The starting design was an antibody Fv modelled against programmed cell death protein 5, resting on a mostly helical surface with its heavy chain doing nearly all the work. Every structure and binding effect described here was computed, and none was measured in the laboratory.

Target: NPTFNVCLTFPYREAEIRNTILAQVLDQAARARLSNLALVKPDKAKAVENYLIQMARFGQLAGKVSEQGLIEILEKVSQQTEKKTTVKFNRRKVLDSDEEDDY

Starting design: VH: QVQLVQSGAEMKKPGASVKVSCKASGYTFTDYHIHWVRQAPGQGLEWMGWIEPLLGETNYAQKFQDWVTMTRDTSINTAYMELRLRSDDTAVYYCARDRMESLNPALADWGQGTLVTVSS VL: DIQMTQSPSFLSASVGDRVTITCRASQGISNYLAWYQQKPGKAPKLLIYAADNLERGVPSRFGGSGSGTEFTLTISSLQPEDFATYYCQQTYTAPYTFGPGTKVEIK

Co-folded model of the target and the binder:
Amino acid sequence: NPTFNVCLTFPYREAEIRNTILAQVLDQAARARLSNLALVKPDKAKAVENYLIQMARFGQLAGKVSEQGLIEILEKVSQQTEKKTTVKFNRRKVLDSDEEDDY
Amino acid sequence: QVQLVQSGAEMKKPGASVKVSCKASGYTFTDYHIHWVRQAPGQGLEWMGWIEPLLGETNYAQKFQDWVTMTRDTSINTAYMELRLRSDDTAVYYCARDRMESLNPALADWGQGTLVTVSS
Amino acid sequence: DIQMTQSPSFLSASVGDRVTITCRASQGISNYLAWYQQKPGKAPKLLIYAADNLERGVPSRFGGSGSGTEFTLTISSLQPEDFATYYCQQTYTAPYTFGPGTKVEIK
């Protein structure tokens, strides 16, 4: 299925379009985790929301993203951001630091 | 104001590679896909693929799958398209940003284009 | 791949004329259709998205219609600045193919 257009009868406002897409592409546990992340790290949550919306629009999501799938996406985002941030310090091995950034 | 500014014209021989840059400004670079579209002289538009800049994921037209590499550098808001050139790859290469305000994709903002000439 | 065709390939019209350009897809694409205007030496400019929605800043004389496999772009009163080549693009599934273009010349 190249897009999620079967369930994508959209309201006319941008915010309603975003929420409709997110409800279709995240399972309930993933949606809750992302909502909680938005309270603590709103920029990271927004970036991941935009990523998911665009992937849905281009038919790149095979199905709903599970909570574990969301965690993996958040880890990838944190790893790319943390690499840029930590370049100016002596590098430490930080295998799980991305999970603290998520929550 | 959204702007996509591309690198300058290139002249190359078959077998060489070209890397065209597309520097974005006026919006959050990682929020939008960047598409690459080419146009041979006197011909129509041909979609090549897109890159998703947050994680660097790509989707290429099958025709270009073994020939193109799309990358980006989020620290300078720049997307790149690298192509291994054949004699029929002379074209203007465009980057374009998709439209986010609707469900349906559409290419709302375009770079000025980069002419790549391939001559033997 | 979804093939896109356009008709006519070329038309010549006078200022004030109503112009209609047709685009056909080789399979159903719902309303996943965009229209672009391109002037010589310039990048394409988005006119219409989702088959019938006018992009911001585009004059109201431009309109789109259609769904499924057949789409039209209409210019209700052709102006001198509308001399250009017009392309449709399906955005339903990759590769996001363009039509071959329709060149509009002013008599």

Residues are numbered sequentially along each chain, not by an antibody scheme. Target F58 sat amid heavy-chain H33, H35, W50, D98 and P105 and light-chain Y96. CDR-H2 covered target Y51 and reached K76 and V77, while CDR-H3 extended toward target L8, I21 and R57.

## Trial 1: heavy-chain N59

The first substitution was heavy-chain N59→Q in CDR-H2, where the asparagine only grazed target Q60. Predicted affinity increased, and this became the baseline. The glutamine hydrogen-bonded to Q60, probably because its extra methylene brought the amide within reach, and heavy-chain L103 picked up target V6.

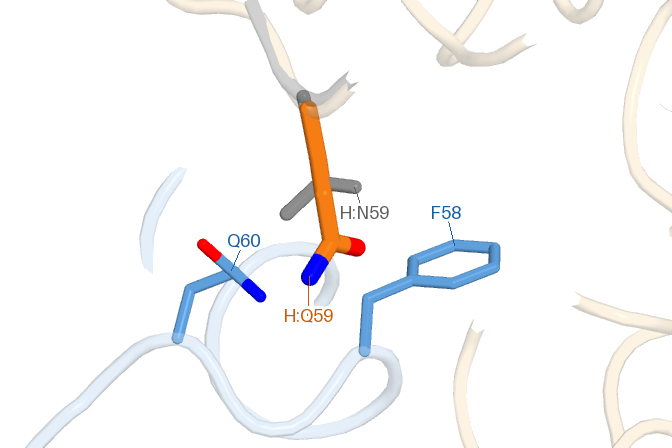
Heavy-chain N59→Q near target F58 and Q60, with the old side chain gray, the new one orange and target residues blue. Only one of the repeated predictions is pictured each time, with dashes for its possible hydrogen bonds; the text counts only contacts that most of the models share.

## Trial 2: heavy-chain Q59

Heavy-chain Q59→V replaced the amide bonded to target Q60 with a short, branched hydrocarbon. The variant was predicted to bind much more weakly. Valine hardly reached Q60 and cannot hydrogen-bond through its side chain, a loss that small gains elsewhere apparently did not offset.

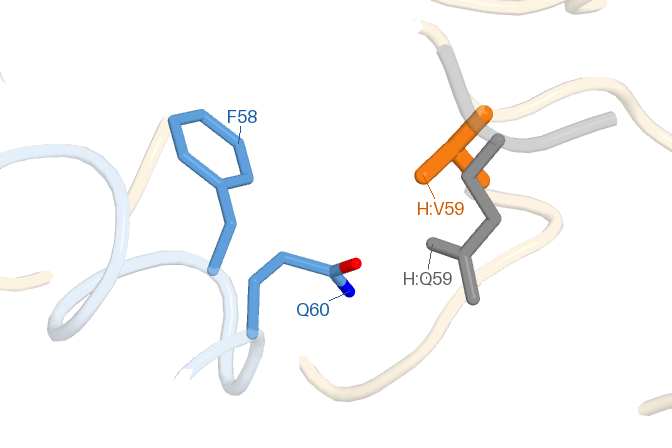
Heavy-chain Q59→V beside target F58 and Q60.

## Trial 3: heavy-chain H33

In CDR-H1, heavy-chain H33→S removed a ring that lay against target Q54 and F58. Predicted affinity decreased. Serine hydrogen-bonded to Q54 but no longer met F58, and heavy-chain D98 lost that ring too. Covering F58 seemed to be worth more than a polar contact.

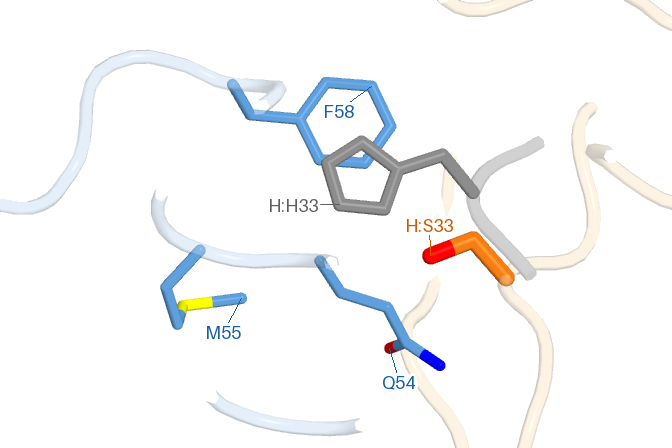
Heavy-chain H33→S with target Q54, M55 and F58.

## Trial 4: heavy-chain H35

Heavy-chain H35, another neighbour of target F58, underwent H35→R. Predicted affinity fell sharply, and the complex could not be modelled reliably. A long, charged side chain plausibly had no room in the enclosure around F58.

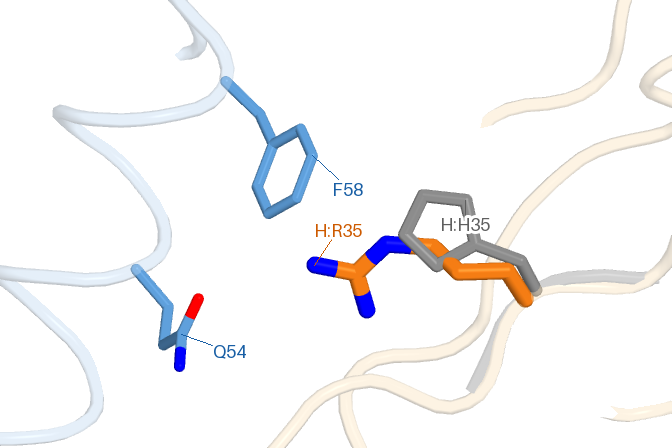
Heavy-chain H35→R near target Q54 and F58.

## Trial 5: heavy-chain E57

Heavy-chain E57→D shortened an acid that both hydrogen-bonded to target Y51 and leaned against it. Predicted binding was essentially unchanged, so the baseline stayed. Aspartate kept the bond without the packing, suggesting that the packing contributed little.

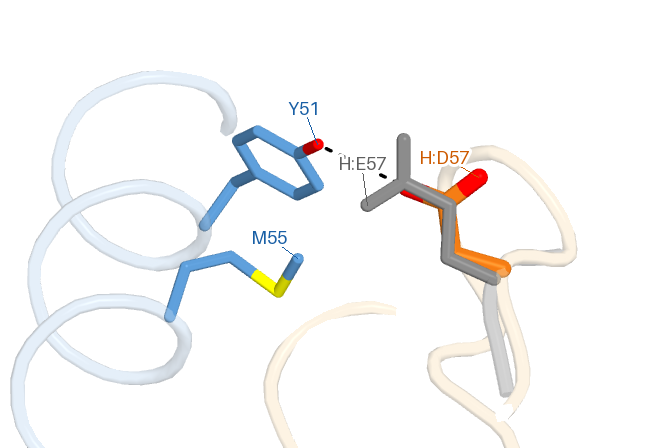
Heavy-chain E57→D beside target Y51 and M55.

## Trial 6: heavy-chain L55

Heavy-chain L55→S altered a CDR-H2 leucine nestled among target Y51, K76 and V77. The result was a large decrease in predicted affinity, with no trustworthy placement of the antibody. A small hydroxyl probably could not stand in for leucine on this largely nonpolar patch.

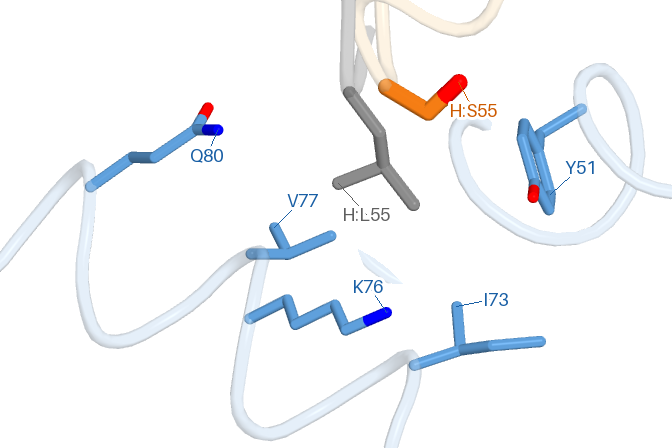
Heavy-chain L55→S laid onto the earlier design's pose, with target Y51, I73, K76, V77 and Q80.

## Trial 7: heavy-chain L103

In CDR-H3, heavy-chain L103→V trimmed a residue that contacted target V6 and L8 and hydrogen-bonded to R57 through its backbone. Predicted affinity held about level, and leucine was retained. Valine merely brushed target I17, I21 and R57, while heavy-chain M100 gained target I53 and heavy-chain W50 lost F58. The leucine may have been adding little.

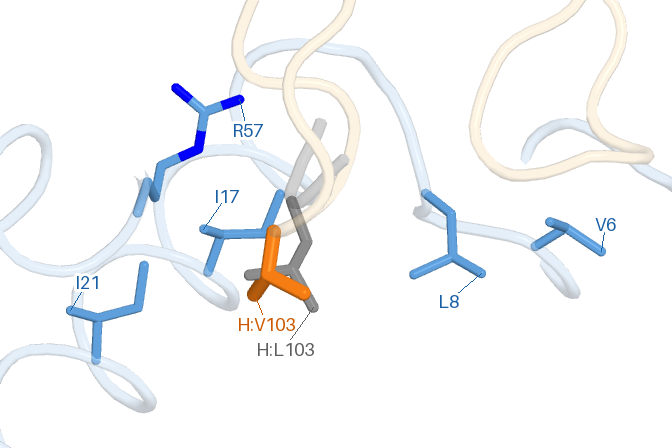
Heavy-chain L103→V among target V6, L8, I17, I21 and R57.

## Trial 8: heavy-chain L103

Heavy-chain L103→Y put a phenol ring in place of the same leucine beside target V6 and L8. This design was predicted to bind more tightly and became the baseline. Tyrosine kept the leucine's contacts, added packing against target I21 and R57, and hydrogen-bonded to the backbone of A56. It likely filled a space that neither aliphatic residue could span, with its hydroxyl as an anchor.

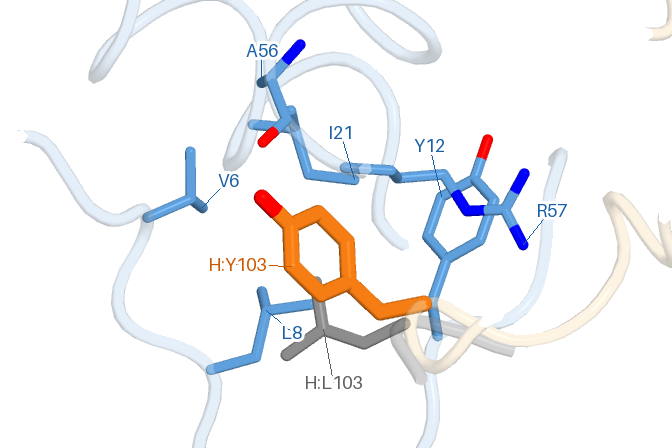
Heavy-chain L103→Y among target V6, L8, Y12, I21, A56 and R57.

## Trial 9: heavy-chain S102

Next door, heavy-chain S102→D changed a residue whose backbone hydrogen-bonded to target R57. Predicted affinity dropped steeply, and no dependable pose emerged. A backbone bond does not explain this; the carboxylate may have crowded the loop or changed its shape.

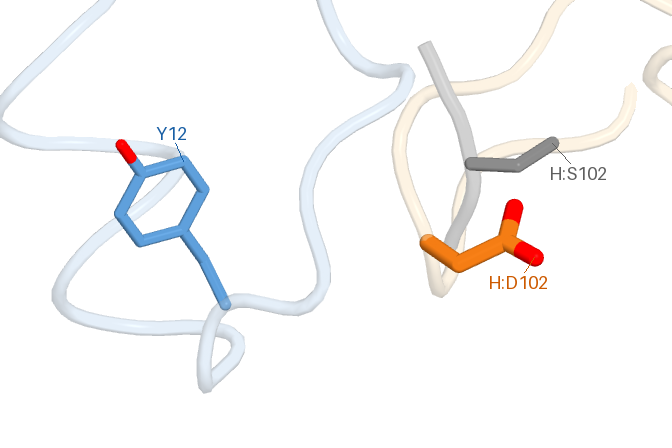
Heavy-chain S102→D near target Y12.

## Trial 10: light-chain Y96

Light-chain Y96→T took away the CDR-L3 ring that sat against target F58. Binding was predicted to be far weaker. Threonine made no consistent contact with the target, and heavy-chain contacts rearranged, with M100 leaving target N50. One wall around F58 had probably been opened.

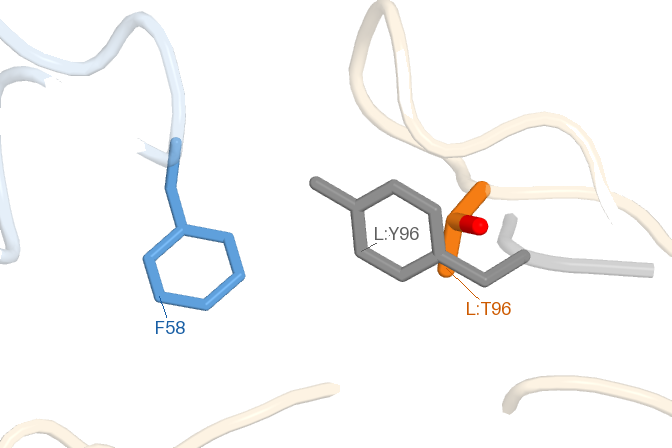
Light-chain Y96→T beside target F58.

## Trial 11: heavy-chain L55

Heavy-chain L55→F enlarged the residue lying on target Y51, K76 and V77. Predicted affinity decreased. Phenylalanine kept those partners and also reached target I73 and Q80, but heavy-chain L54 lost target A47 and V77. The ring seemed to win its contacts at its neighbour's expense, making leucine a better fit than either the larger or the smaller residue.

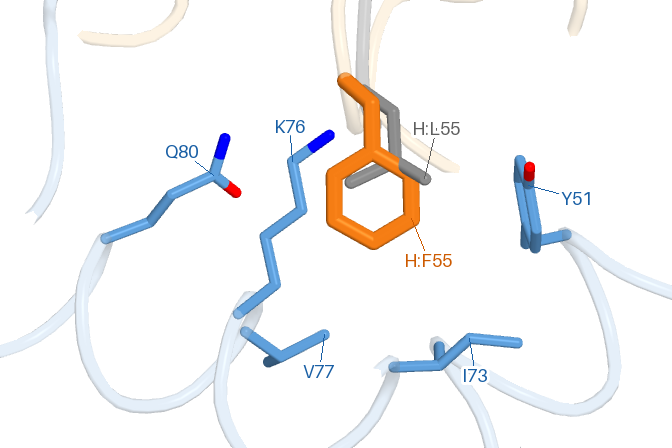
Heavy-chain L55→F with the old binder laid onto the new pose, showing target Y51, I73, K76, V77 and Q80.

## Trial 12: heavy-chain D98

Heavy-chain D98→P replaced a CDR-H3 aspartate that, in this baseline, formed a salt bridge with target R57 and touched F58. A large loss of predicted affinity followed, and the binding geometry was left uncertain. Proline removes the charge and also constrains the backbone, so either could have been responsible.

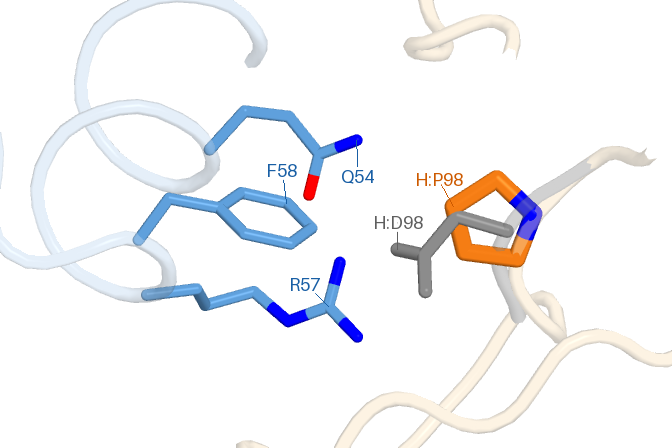
Heavy-chain D98→P laid onto the earlier design's pose, with target Q54, R57 and F58.

## Trial 13: heavy-chain D31

Heavy-chain D31→N neutralized a CDR-H1 residue that lay against target N50 and hydrogen-bonded to it. The variant was predicted to bind more weakly. Asparagine kept the bond, but both it and heavy-chain M100 lost their packing with N50. New hydrogen bonds appeared at target Q60 and F58, so the contacts did not clearly explain the decrease.

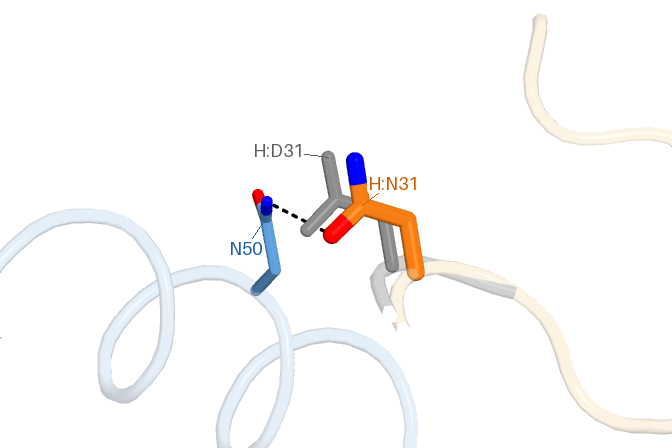
Heavy-chain D31→N beside target N50.

## Trial 14: light-chain Y96

Light-chain Y96→L exchanged the ring against target F58 for an aliphatic side chain. Predicted affinity decreased greatly. Leucine scarcely met F58 and the antibody shifted, pulling heavy-chain H33 off F58 and heavy-chain D31 off target N50. Taken with threonine, this suggested that the position needed an aromatic ring's size and shape, not just hydrophobicity.

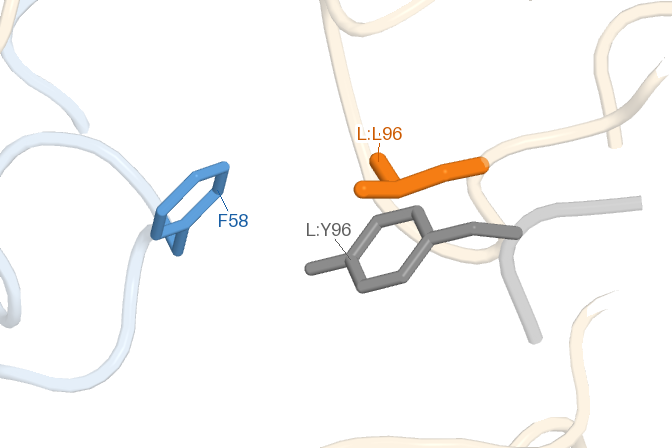
Light-chain Y96→L beside target F58.

## Trial 15: heavy-chain H33

Heavy-chain H33→I replaced the histidine that contacted target Q54 and F58 and by now also hydrogen-bonded to Q54. Predicted affinity rose, giving a new baseline. Isoleucine gave up the bond but kept both packing contacts. Heavy-chain D31 and M100 gained contacts with Q54, although D31 lost its packing with target N50 and heavy-chain T74 lost a bond to target K84. As serine had hinted, nonpolar bulk appeared to matter more here than hydrogen bonding.

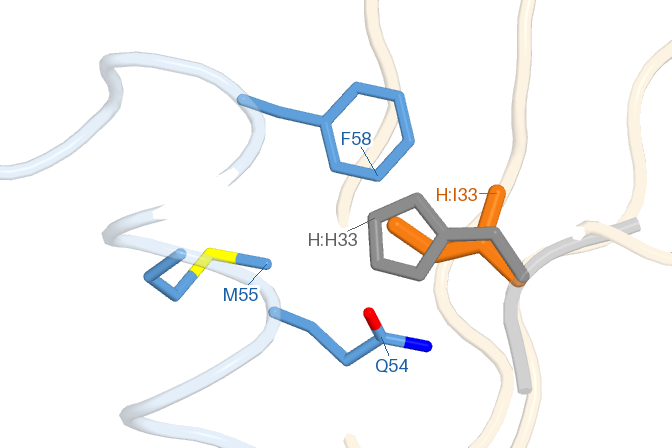
Heavy-chain H33→I with target Q54, M55 and F58.

## Trial 16: heavy-chain Y32

Heavy-chain Y32→H swapped rings at a residue only lightly in contact with target Q54. There was no appreciable change in predicted affinity, and tyrosine stayed. Histidine was just as marginal, consistent with a position at the edge of the interface.

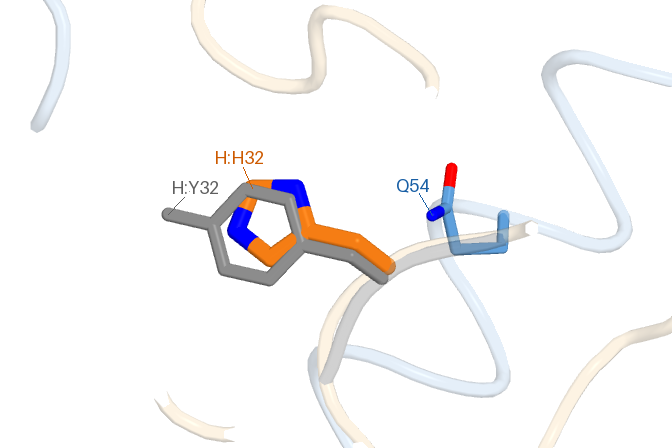
Heavy-chain Y32→H near target Q54.

## Trial 17: heavy-chain D31

Heavy-chain D31→S shrank a residue hydrogen-bonded to target N50 and, through its backbone, to Q54. The variant was predicted to bind about as tightly as the baseline, which was kept. Serine preserved both bonds and settled against N50. The charge therefore seemed dispensable, at least in this baseline, and was an unlikely sole explanation for the asparagine result.

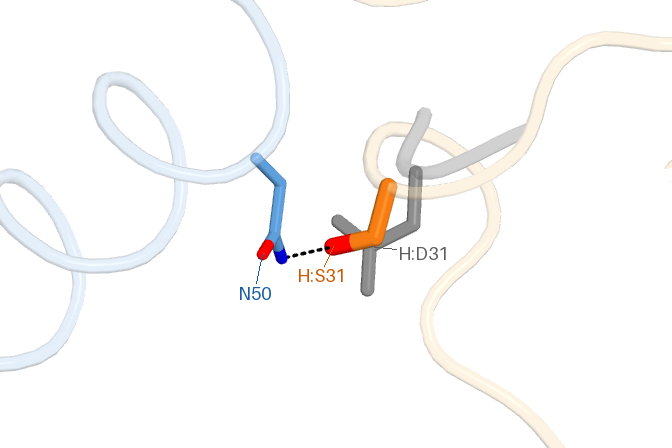
Heavy-chain D31→S beside target N50.

## The final design

The best design came from trial 15 and carried heavy-chain N59→Q, L103→Y and H33→I. It was predicted to bind far more tightly than the start, with a confidently modelled interface.

Final design: VH: QVQLVQSGAEMKKPGASVKVSCKASGYTFTDYIIHWVRQAPGQGLEWMGWIEPLLGETQYAQKFQDWVTMTRDTSINTAYMELRLRSDDTAVYYCARDRMESYNPALADWGQGTLVTVSS VL: DIQMTQSPSFLSASVGDRVTITCRASQGISNYLAWYQQKPGKAPKLLIYAADNLERGVPSRFGGSGSGTEFTLTISSLQPEDFATYYCQQTYTAPYTFGPGTKVEIK

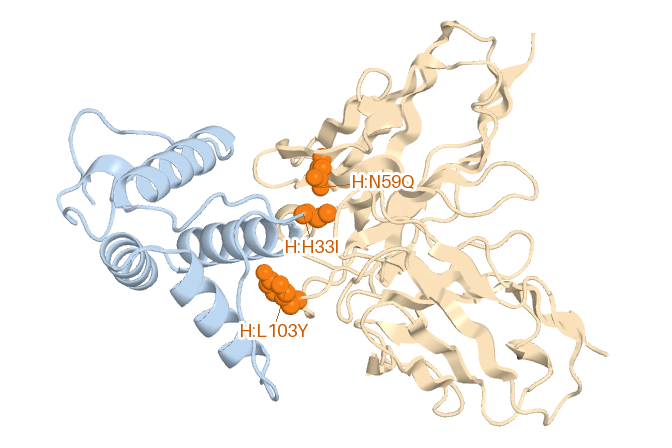
The whole final complex, with the target pale blue, the binder pale orange and side chains that differ from the start as orange spheres.

## What this target wants

Above all, the predictions favored a snug enclosure for target F58: isoleucine at heavy-chain 33, histidine at heavy-chain 35 and tyrosine at light-chain 96, alongside heavy-chain W50 and P105. On the patch around target Y51 and V77, they favored leucine at heavy-chain 55, leaving room for L54, with an acid of either length at heavy-chain 57 bonding to Y51.

Around target R57, they favored keeping heavy-chain D98 and S102 and placing tyrosine at heavy-chain 103, where it reached target V6, L8 and I21. Glutamine was preferred at heavy-chain 59, although its bond to target Q60 did not persist in the final model. Heavy-chain 31 accepted aspartate or serine against target N50, and heavy-chain 32 accepted either ring tried.

The models argued against shrinking side chains or adding arginine around F58, and against serine or phenylalanine at heavy-chain 55. They also disfavored valine at 59, asparagine at 31, proline at 98 and aspartate at 102 in the heavy chain. Extra contacts were not in themselves a predicted gain, particularly when they displaced a neighbour.